# Side-chain replacements in a nanobody designed against a DNA methyltransferase

The target was methylated-DNA--[protein]-cysteine S-methyltransferase from an Acidimicrobiaceae bacterium.

Target sequence: MLSRKVVEMAAVSEKISVDLASFQSPFGKVLYAYSKVGLSALGFGEEFEELSIPSRFEPSGKVTISEPIDTALTEYFDGSPNSLDRVDLDLAESGFYSKCRVELRRIPFGRTVTYGGLAALAGNPRAYRAAASACSSNPVPLFIPCHRVISSDGSMGGYAFGTALKASLLAFEAKSSGN

Starting nanobody, numbered sequentially along the chain: QVQLQESGGGLVQAGGSLRLSCAASGGIISEASMAWFRQAPGKAREFAAGILGIDGSTDYEDSVKGRFTISRDNAKNTMYLQMNSLKPEDTAVYYCAAGFFKLRKALPNERFYVYWGKGTQVTVSS

Modelled complex:
């Protein structure tokens, strides 16, 4: 019979292993982490220490490109509208945030919705503050395109990597889609 | 937010010079990548000259290289285009643009620019 301490240590050490990689985008370096299931975290930054990795994951120590993710990012920054949609994601999912992120992923390249519009699409049109929180807590920007959600007055709202980057992504998408 | 205002356009004889200015407000251009694009009558808008925000490196369209010089004055939050040895084919509306991209090879591509001026007319007569 295993001791309580051995069982507790095994339970604490059961995190999902993720490999790390980077991608050079026109707007700066992209850092990402992925599991065997899919993309787990993504951010703009210079060093892997800047990447916010959800606590259920543990870096493996390997830095290696995911061919599906790298290809999707290459195509996205070449202006291809659907490249990111096919990449599998490894997200902890429940509740209203999961509904928001499903609807976020359906917002077309080059298009925007409001926070209230997102809340309505996710099934609760009055929950615009919760929709905004789903955006701000998004672990995989770009692939869940929270940059496509703006305030009802047309202003940017917030973005984890700054509103200048958000505006740049939106302008890039609009121009690439012929707008 | 950044707003861009061009000035310095006008009528000039072939072989002459003009200096265009692009004054920025609502932001500091020392961190932005900036460029001049131009649109001749009946033609698509094309890249003329650009300056990358992170290192100040420059790029020029081949037909203006050696004649045009892009620069900026961070104290005045203003970008300039010095245009020398002007030719009738340089006649166009000149637009300044700003974006927050970090790759030099993105400079010629309009889709990376967020803010645009309204343009200033340059007319070069023979």
């Amino acid at each position: 019979m295993l001791s309580r301490k051995v069982v507790e240590m095994a339970a604490v050490s059961e995190k999902i292993s993720v490999d790390l990689a980077s991608f050079q985008s026109p707007f700066g370096k992209v850092l990402y982490a992925y599991s065997k299931v899919g993309l787990s975290a993504l951010g703009f930054g210079e060093e892997f220490e800047e990447l916010s990795i959800p606590s259920r994951f543990e870096p493996s120590g390997k830095v290696t490109i995911s061919e599906p993710i790298d290809t999707a990012l290459t195509e996205y920054f070449d202006g291809s509208p659907n490249s990111l949609d096919r990449v599998d994601l490894d997200l902890a999912e429940s509740g209203f945030y999961s509904k928001c992120r499903v609807e976020l992923r359906r917002i077309p390249f080059g298009r925007t919705v409001t926070y209230g519009g997102l809340a309505a699409l996710a099934g609760n049109p009055r929950a615009y503050r919760a929709a905004a929180s789903a955006c701000s807590s998004n672990p995989v920007p770009l692939f869940i395109p929270c940059h496509r959600v703006i305030s009802s007055d047309g202003s940017m709202g917030g973005y984890a990597f700054g509103t200048a980057l958000k505006a740049s992504l939106l302008a890039f998408e609009a121009k690439s889609s012929g707008n | 937010q950044v707003q861009l205002q061009e000035s310095g356009g006008g009528l000039v004889q072939a072989g002459g010079s003009l200096r265009l200015s692009c004054a920025a407000s609502g932001g500091i251009i020392s961190e932005a990548s900036m460029a001049w694009f131009r649109q001749a009558p009946g033609k698509a808008r094309e890249f003329a000259a650009g300056i990358l925000g992170i290192d100040g490196s420059t790029d020029y369209e081949d037909s203006v290289k050696g004649r045009f010089t892009i620069s900026r004055d961070n104290a005045k939050n203003t970008m300039y285009l010095q245009m020398n040895s002007l030719k009738p084919e340089d006649t166009a509306v000149y637009y300044c643009a700003a974006g927050f991209f970090k790759l030099r090879k993105a400079l010629p591509n309009e889709r990376f620019y967020v803010y645009w001026g309204k343009g200033t007319q340059v007319t070069v007569s023979s």

All structures and effects on binding described here were estimates from structure prediction, and none was measured.

## L to Y at position 103 and R to E at position 111

The mutant with L to Y at position 103 and R to E at position 111 scored far below the starting design, which served as the reference. In that design's CDR3 loop, L103 rested on target P26, while R111 lay against target F172 and K175 and hydrogen-bonded to the backbone of D78. The mutant could not be placed reliably, and the effects of its replacements could not be separated.

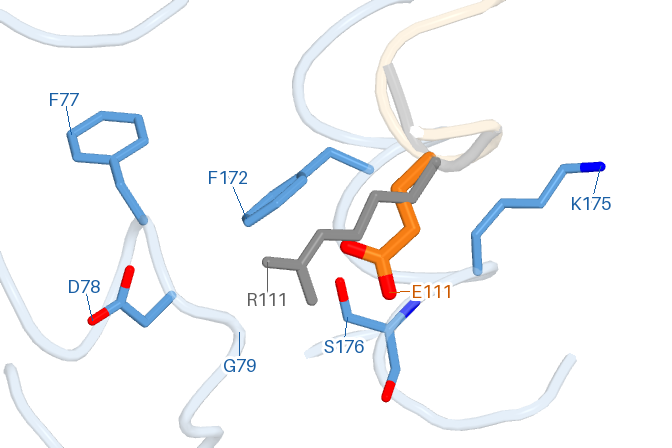
R to E at position 111 near target D78, F172 and K175, with the mutant laid onto the earlier pose, the old side chain gray, the new one orange and target residues blue. Each close-up shows one of several predicted models, with close polar atoms joined by dashes; the description keeps to bonds found in a majority of the models.

## R to Y at position 111

Alone, R to Y at position 111 was predicted to destabilize the complex greatly, leaving no dependable pose. Arginine's long, positively charged side chain probably suited reaching the backbone of target D78 while lying along F172, an arrangement a rigid ring would struggle to copy.

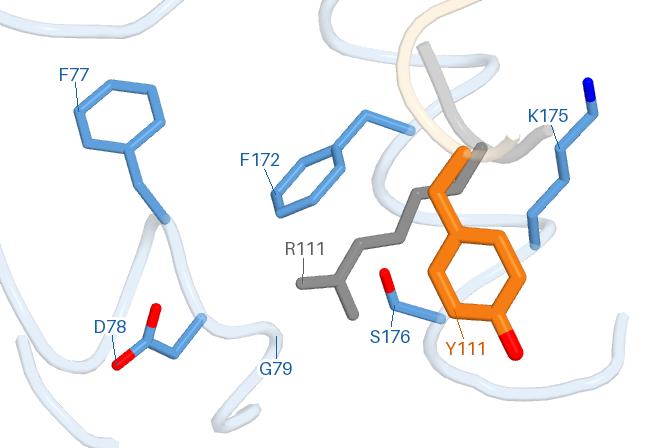
R to Y at position 111 beside target D78, F172 and K175.

## A to V at position 106

With A to V at position 106, predicted affinity was much lower. This CDR3 alanine had no consistent contact with the target and the mutant's placement was uncertain, so contacts did not explain the loss.

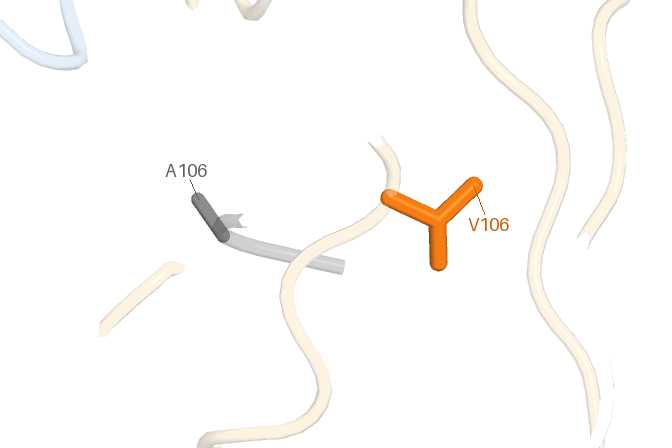
A to V at position 106, with the mutant laid onto the earlier pose and no target residue near enough to draw.

## L to T at position 103 and R to Y at position 111

Combining L to T at position 103 with R to Y at position 111 gave a mutant far inferior by the score, again without a trustworthy pose. Y111 had already fared badly alone, so little could be learned about threonine near target P26.

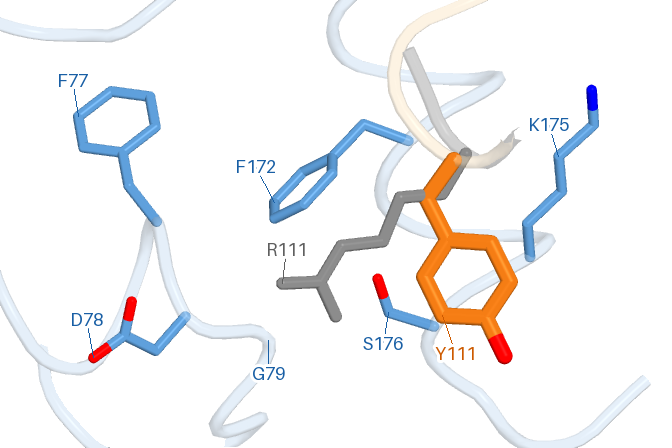
R to Y at position 111 near target D78, F172 and K175.

## F to Y at position 112

The modelled interaction became weaker with F to Y at position 112, in CDR3. Tyrosine kept phenylalanine's packing against target P26, F27 and F172 and added a hydrogen bond to the backbone of F77. That bond may not have repaid the cost of bringing a hydroxyl into a nonpolar patch.

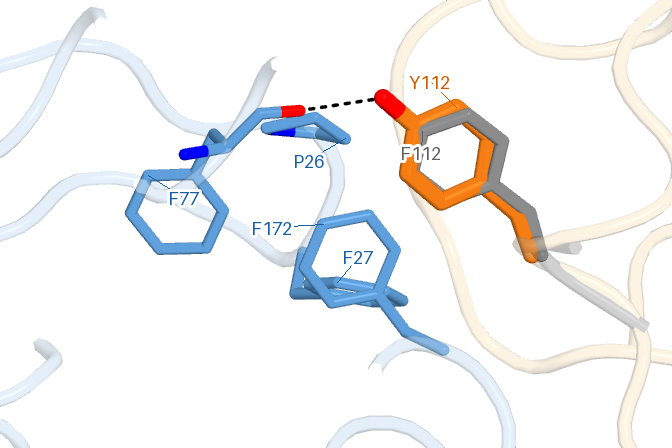
F to Y at position 112 among target P26, F27, F77 and F172.

## I to F at position 29 and V to A at position 114

The mutant carrying I to F at position 29 and V to A at position 114 scored above the reference and took its place. Position 29, in CDR1, had no persistent target contact with either side chain. In CDR3, V114 had touched helical target residues A167 and S168, whereas alanine kept only A167. Hydrogen bonds appeared between binder F100 and target S168, involving the backbone, and between the backbones of binder R111 and target F172. The smaller residue may have let the loop settle closer, although neither replacement was tested alone.

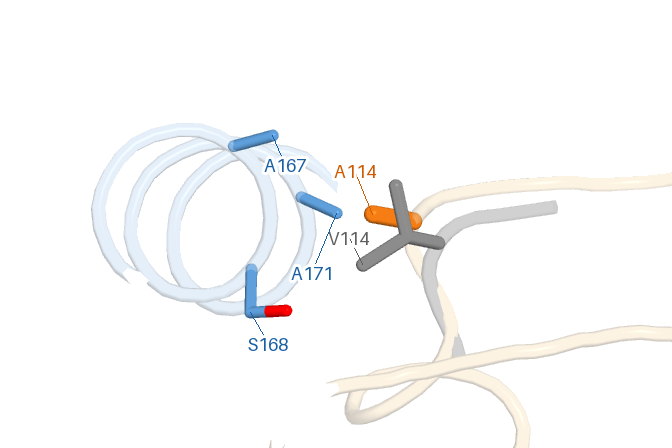
V to A at position 114 beside target A167, S168 and A171.

## L to D at position 103

Predicted affinity was higher with L to D at position 103, and this mutant became the reference. Aspartate preserved leucine's packing on target P26 and gained a backbone-to-backbone hydrogen bond with it. Since that bond did not involve the carboxylate, the benefit plausibly came from a better local loop conformation.

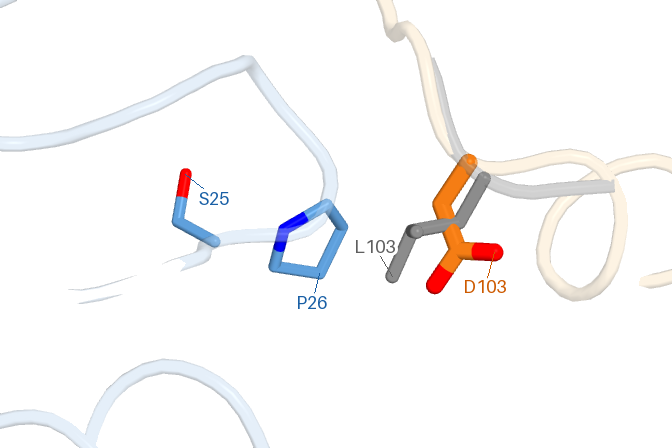
L to D at position 103 next to target S25 and P26.

## F to M at position 112

Replacing F with M at position 112 was predicted to destabilize the complex. Methionine still met target P26, F27 and F172, but binder K102 no longer packed against F27. A flexible chain presumably supported this cluster less well than a flat ring.

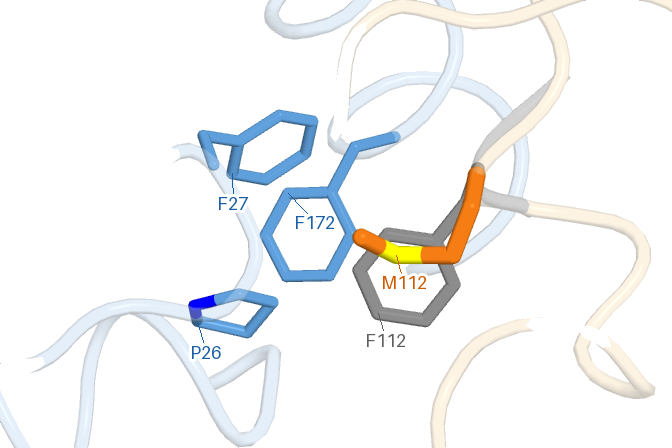
F to M at position 112 facing target P26, F27 and F172.

## G to L at position 99 and F to Y at position 100

Together, G to L at position 99 and F to Y at position 100 made the modelled interaction much weaker. In the reference CDR3, G99 only grazed target S168, and F100 lay on A164 and L165. Either added bulk could have crowded this helix, but the mutant's pose was too uncertain to tell.

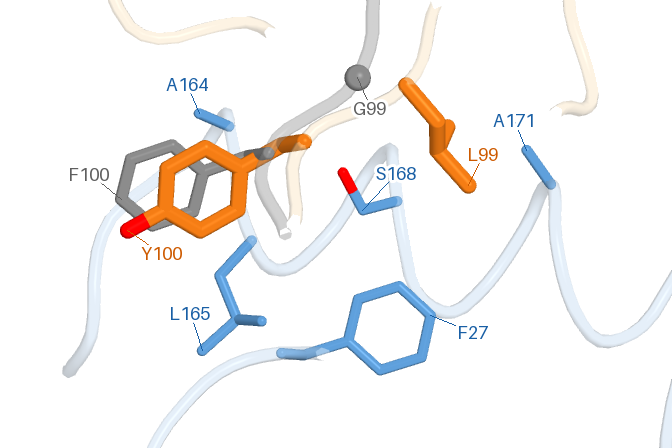
G to L at position 99 and F to Y at position 100 near target A164, L165 and S168.

## G to N at position 99 and D to E at position 103

The pairing of G to N at position 99 with D to E at position 103 scored far below the reference and yielded no reliable pose. Glycine may have provided needed room or flexibility near target S168, or the longer acid may have disturbed the backbone bond to P26.

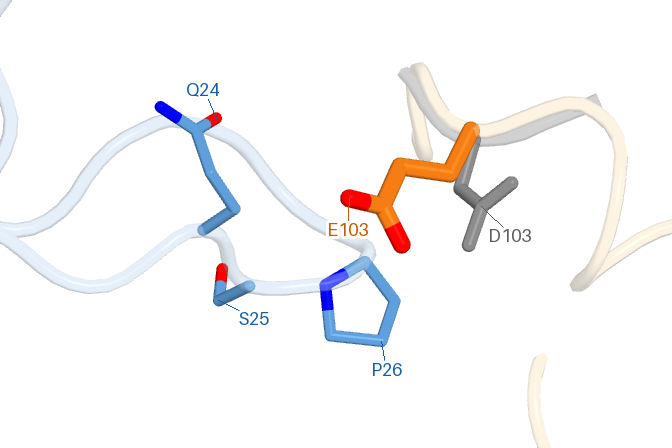
D to E at position 103 near target Q24, S25 and P26.

## F to I at positions 100 and 112

Predicted affinity was far lower with F to I at both positions 100 and 112, and the binder had no convincing placement. The rings had covered target A164 and L165, and P26, F27 and F172, respectively. Isoleucine is also nonpolar, which suggested that shape mattered at one or both sites.

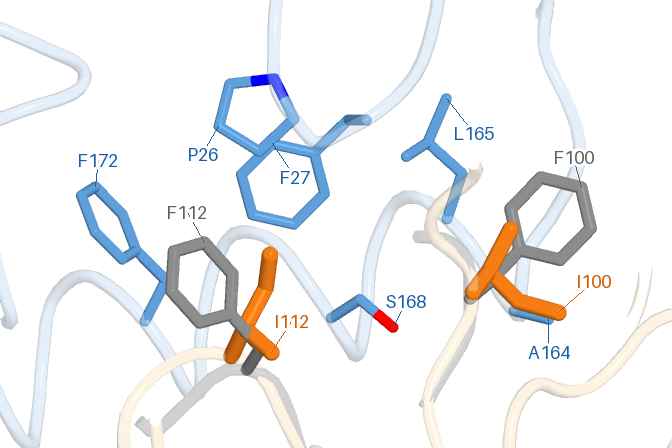
F to I at positions 100 and 112 near target P26, F27, A164, L165 and F172.

## A to Y at position 32 and N to D at position 109

A mutant with A to Y at position 32 and N to D at position 109 was superior by the score and became the reference. Tyrosine reached from CDR1 to target A164, which alanine had not steadily touched, and binder R111 gained packing against target S176. CDR3 position 109 made no lasting contact before or after. The added packing was a plausible cause, but an indirect contribution from D109 remained possible.

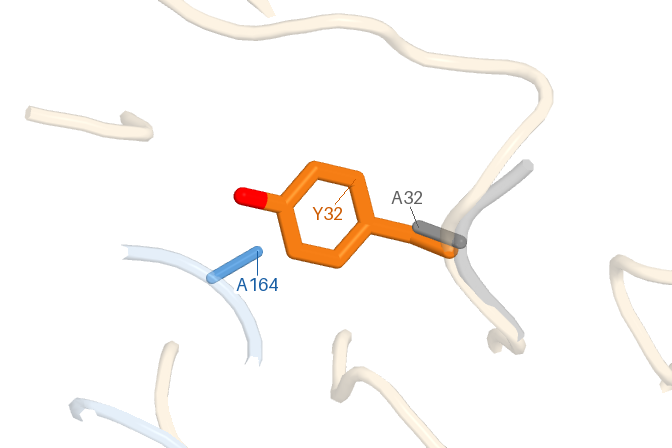
A to Y at position 32 beside target A164.

## F to I at position 100 and F to Y at position 112

Introducing F to I at position 100 with F to Y at position 112 was predicted to destabilize the complex severely. I100 retained the contacts with target A164, L165 and S168, and Y112 those with P26, F27 and F172, but binder K102 lost its packing on F27. Touching the same residues apparently did not ensure an equally good fit.

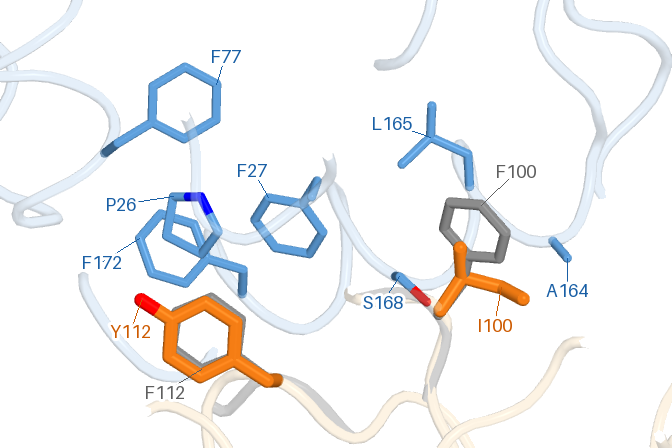
F to I at position 100 and F to Y at position 112 near target P26, F27, A164, L165 and F172.

## F to N at position 100 and E to I at position 110

The modelled interaction was much weaker after F to N at position 100 and E to I at position 110. The small, polar asparagine kept target A164 and S168 but lost L165. In CDR3, E110 had formed a salt bridge with target K175, which isoleucine merely brushed. These losses probably outweighed any relief as binder framework residue R45 ceased to lie near the like-charged K175.

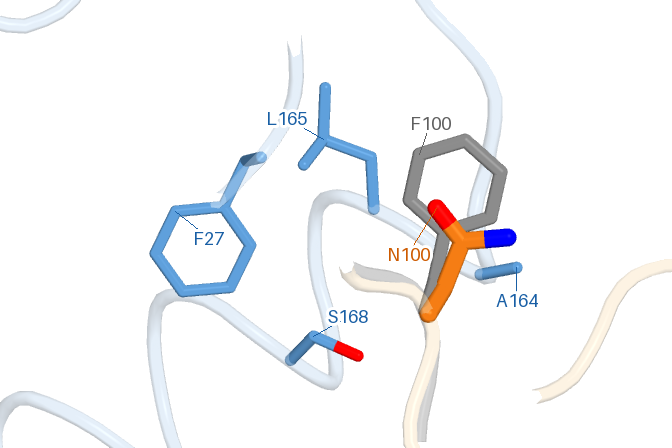
F to N at position 100 near target A164, L165 and S168.

## Y to E at position 32 and F to L at position 100

With Y to E at position 32 and F to L at position 100, the mutant scored far below the reference. Glutamate hardly reached target A164, where tyrosine had packed, while leucine preserved the contacts with A164, L165 and S168. Exchanging rings for a charge and a smaller nonpolar group likely covered this helix less well.

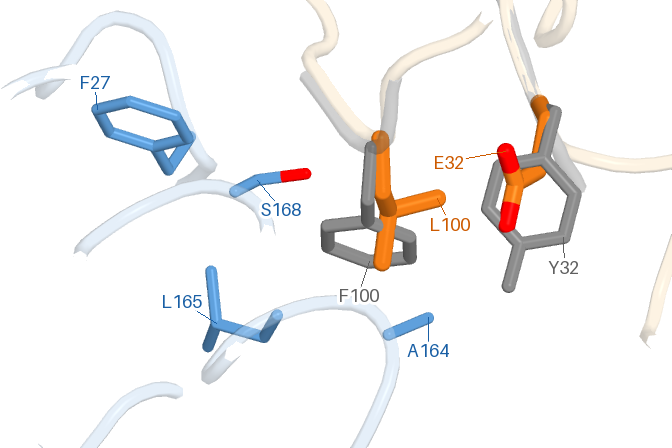
Y to E at position 32 and F to L at position 100 near target A164, L165 and S168.

## F to Q at position 100 and R to S at position 111

The combination of F to Q at position 100 and R to S at position 111 was far inferior by the score. The binder adopted a different pose, with Q100 at target Y97 and S133, and S111 at Y128, R129 and A130. The short serine and polar glutamine presumably could not hold the original site as arginine and phenylalanine had.

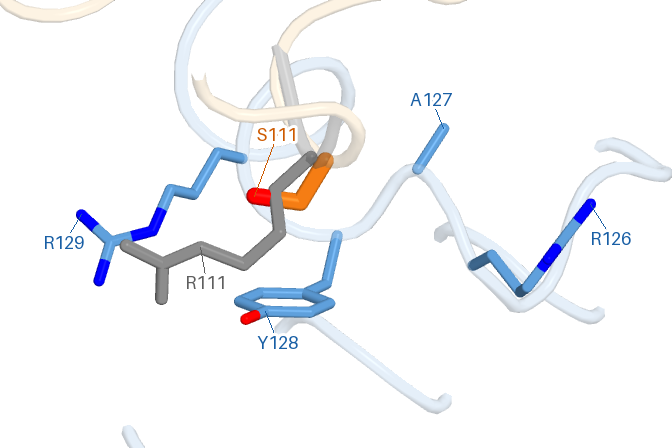
R to S at position 111 near target Y128 and R129, with the old binder laid onto the new pose.

## A to L at position 114

Predicted affinity was much lower with A to L at position 114. Leucine still touched target A167, but the hydrogen bonds from binder F100 to target S168 and from binder R111 to the target F172 backbone disappeared. They had also been absent with valine, supporting the inference that bulk here held CDR3 away from the helix.

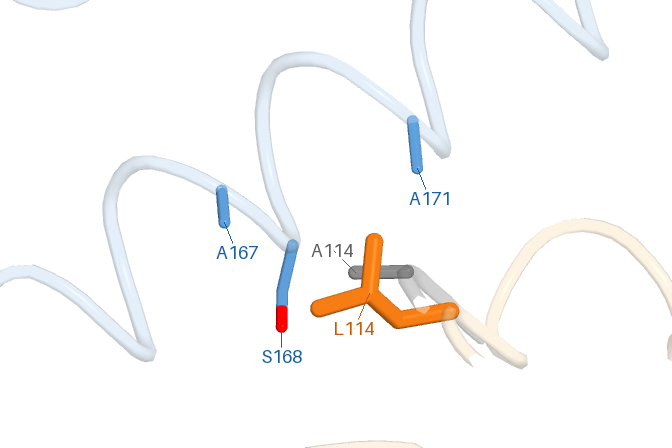
A to L at position 114 beside target A167, S168 and A171.

## The final design and the target's preferences

The best design carried I to F at position 29, A to Y at 32, L to D at 103, N to D at 109 and V to A at 114. It scored far above the starting design, and its interface was predicted with confidence.

Final sequence: QVQLQESGGGLVQAGGSLRLSCAASGGIFSEYSMAWFRQAPGKAREFAAGILGIDGSTDYEDSVKGRFTISRDNAKNTMYLQMNSLKPEDTAVYYCAAGFFKDRKALPDERFYAYWGKGTQVTVSS

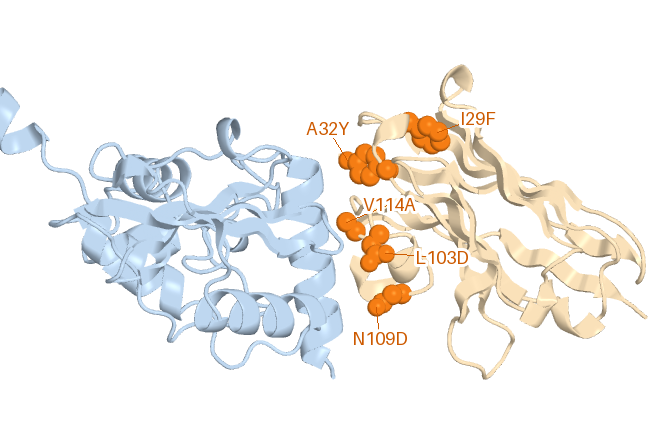
The whole final complex, with the target pale blue, the binder pale orange and side chains that differ from the start as orange spheres.

The predictions favored a binder whose CDR3 spanned the target's P26–F27 loop and the helical surface from A164 to S176. Phenylalanine at binder position 112 suited target P26, F27 and F172 better than tyrosine or methionine. Arginine at 111 suited D78, F172, K175 and S176, aspartate at 103 suited P26, and a small alanine at 114 suited A167. Binder F101, K102 and Y115 also made contacts but were never varied.

Evidence from paired replacements, and thus less certain, favored phenylalanine at 100 and tyrosine at 32 over target A164, glutamate at 110 opposite target K175, and glycine at 99. The changes to avoid, by these predictions, were added bulk at 114 or 106, loss of the arginine at 111, and any tested substitute for the phenylalanines at 100 and 112.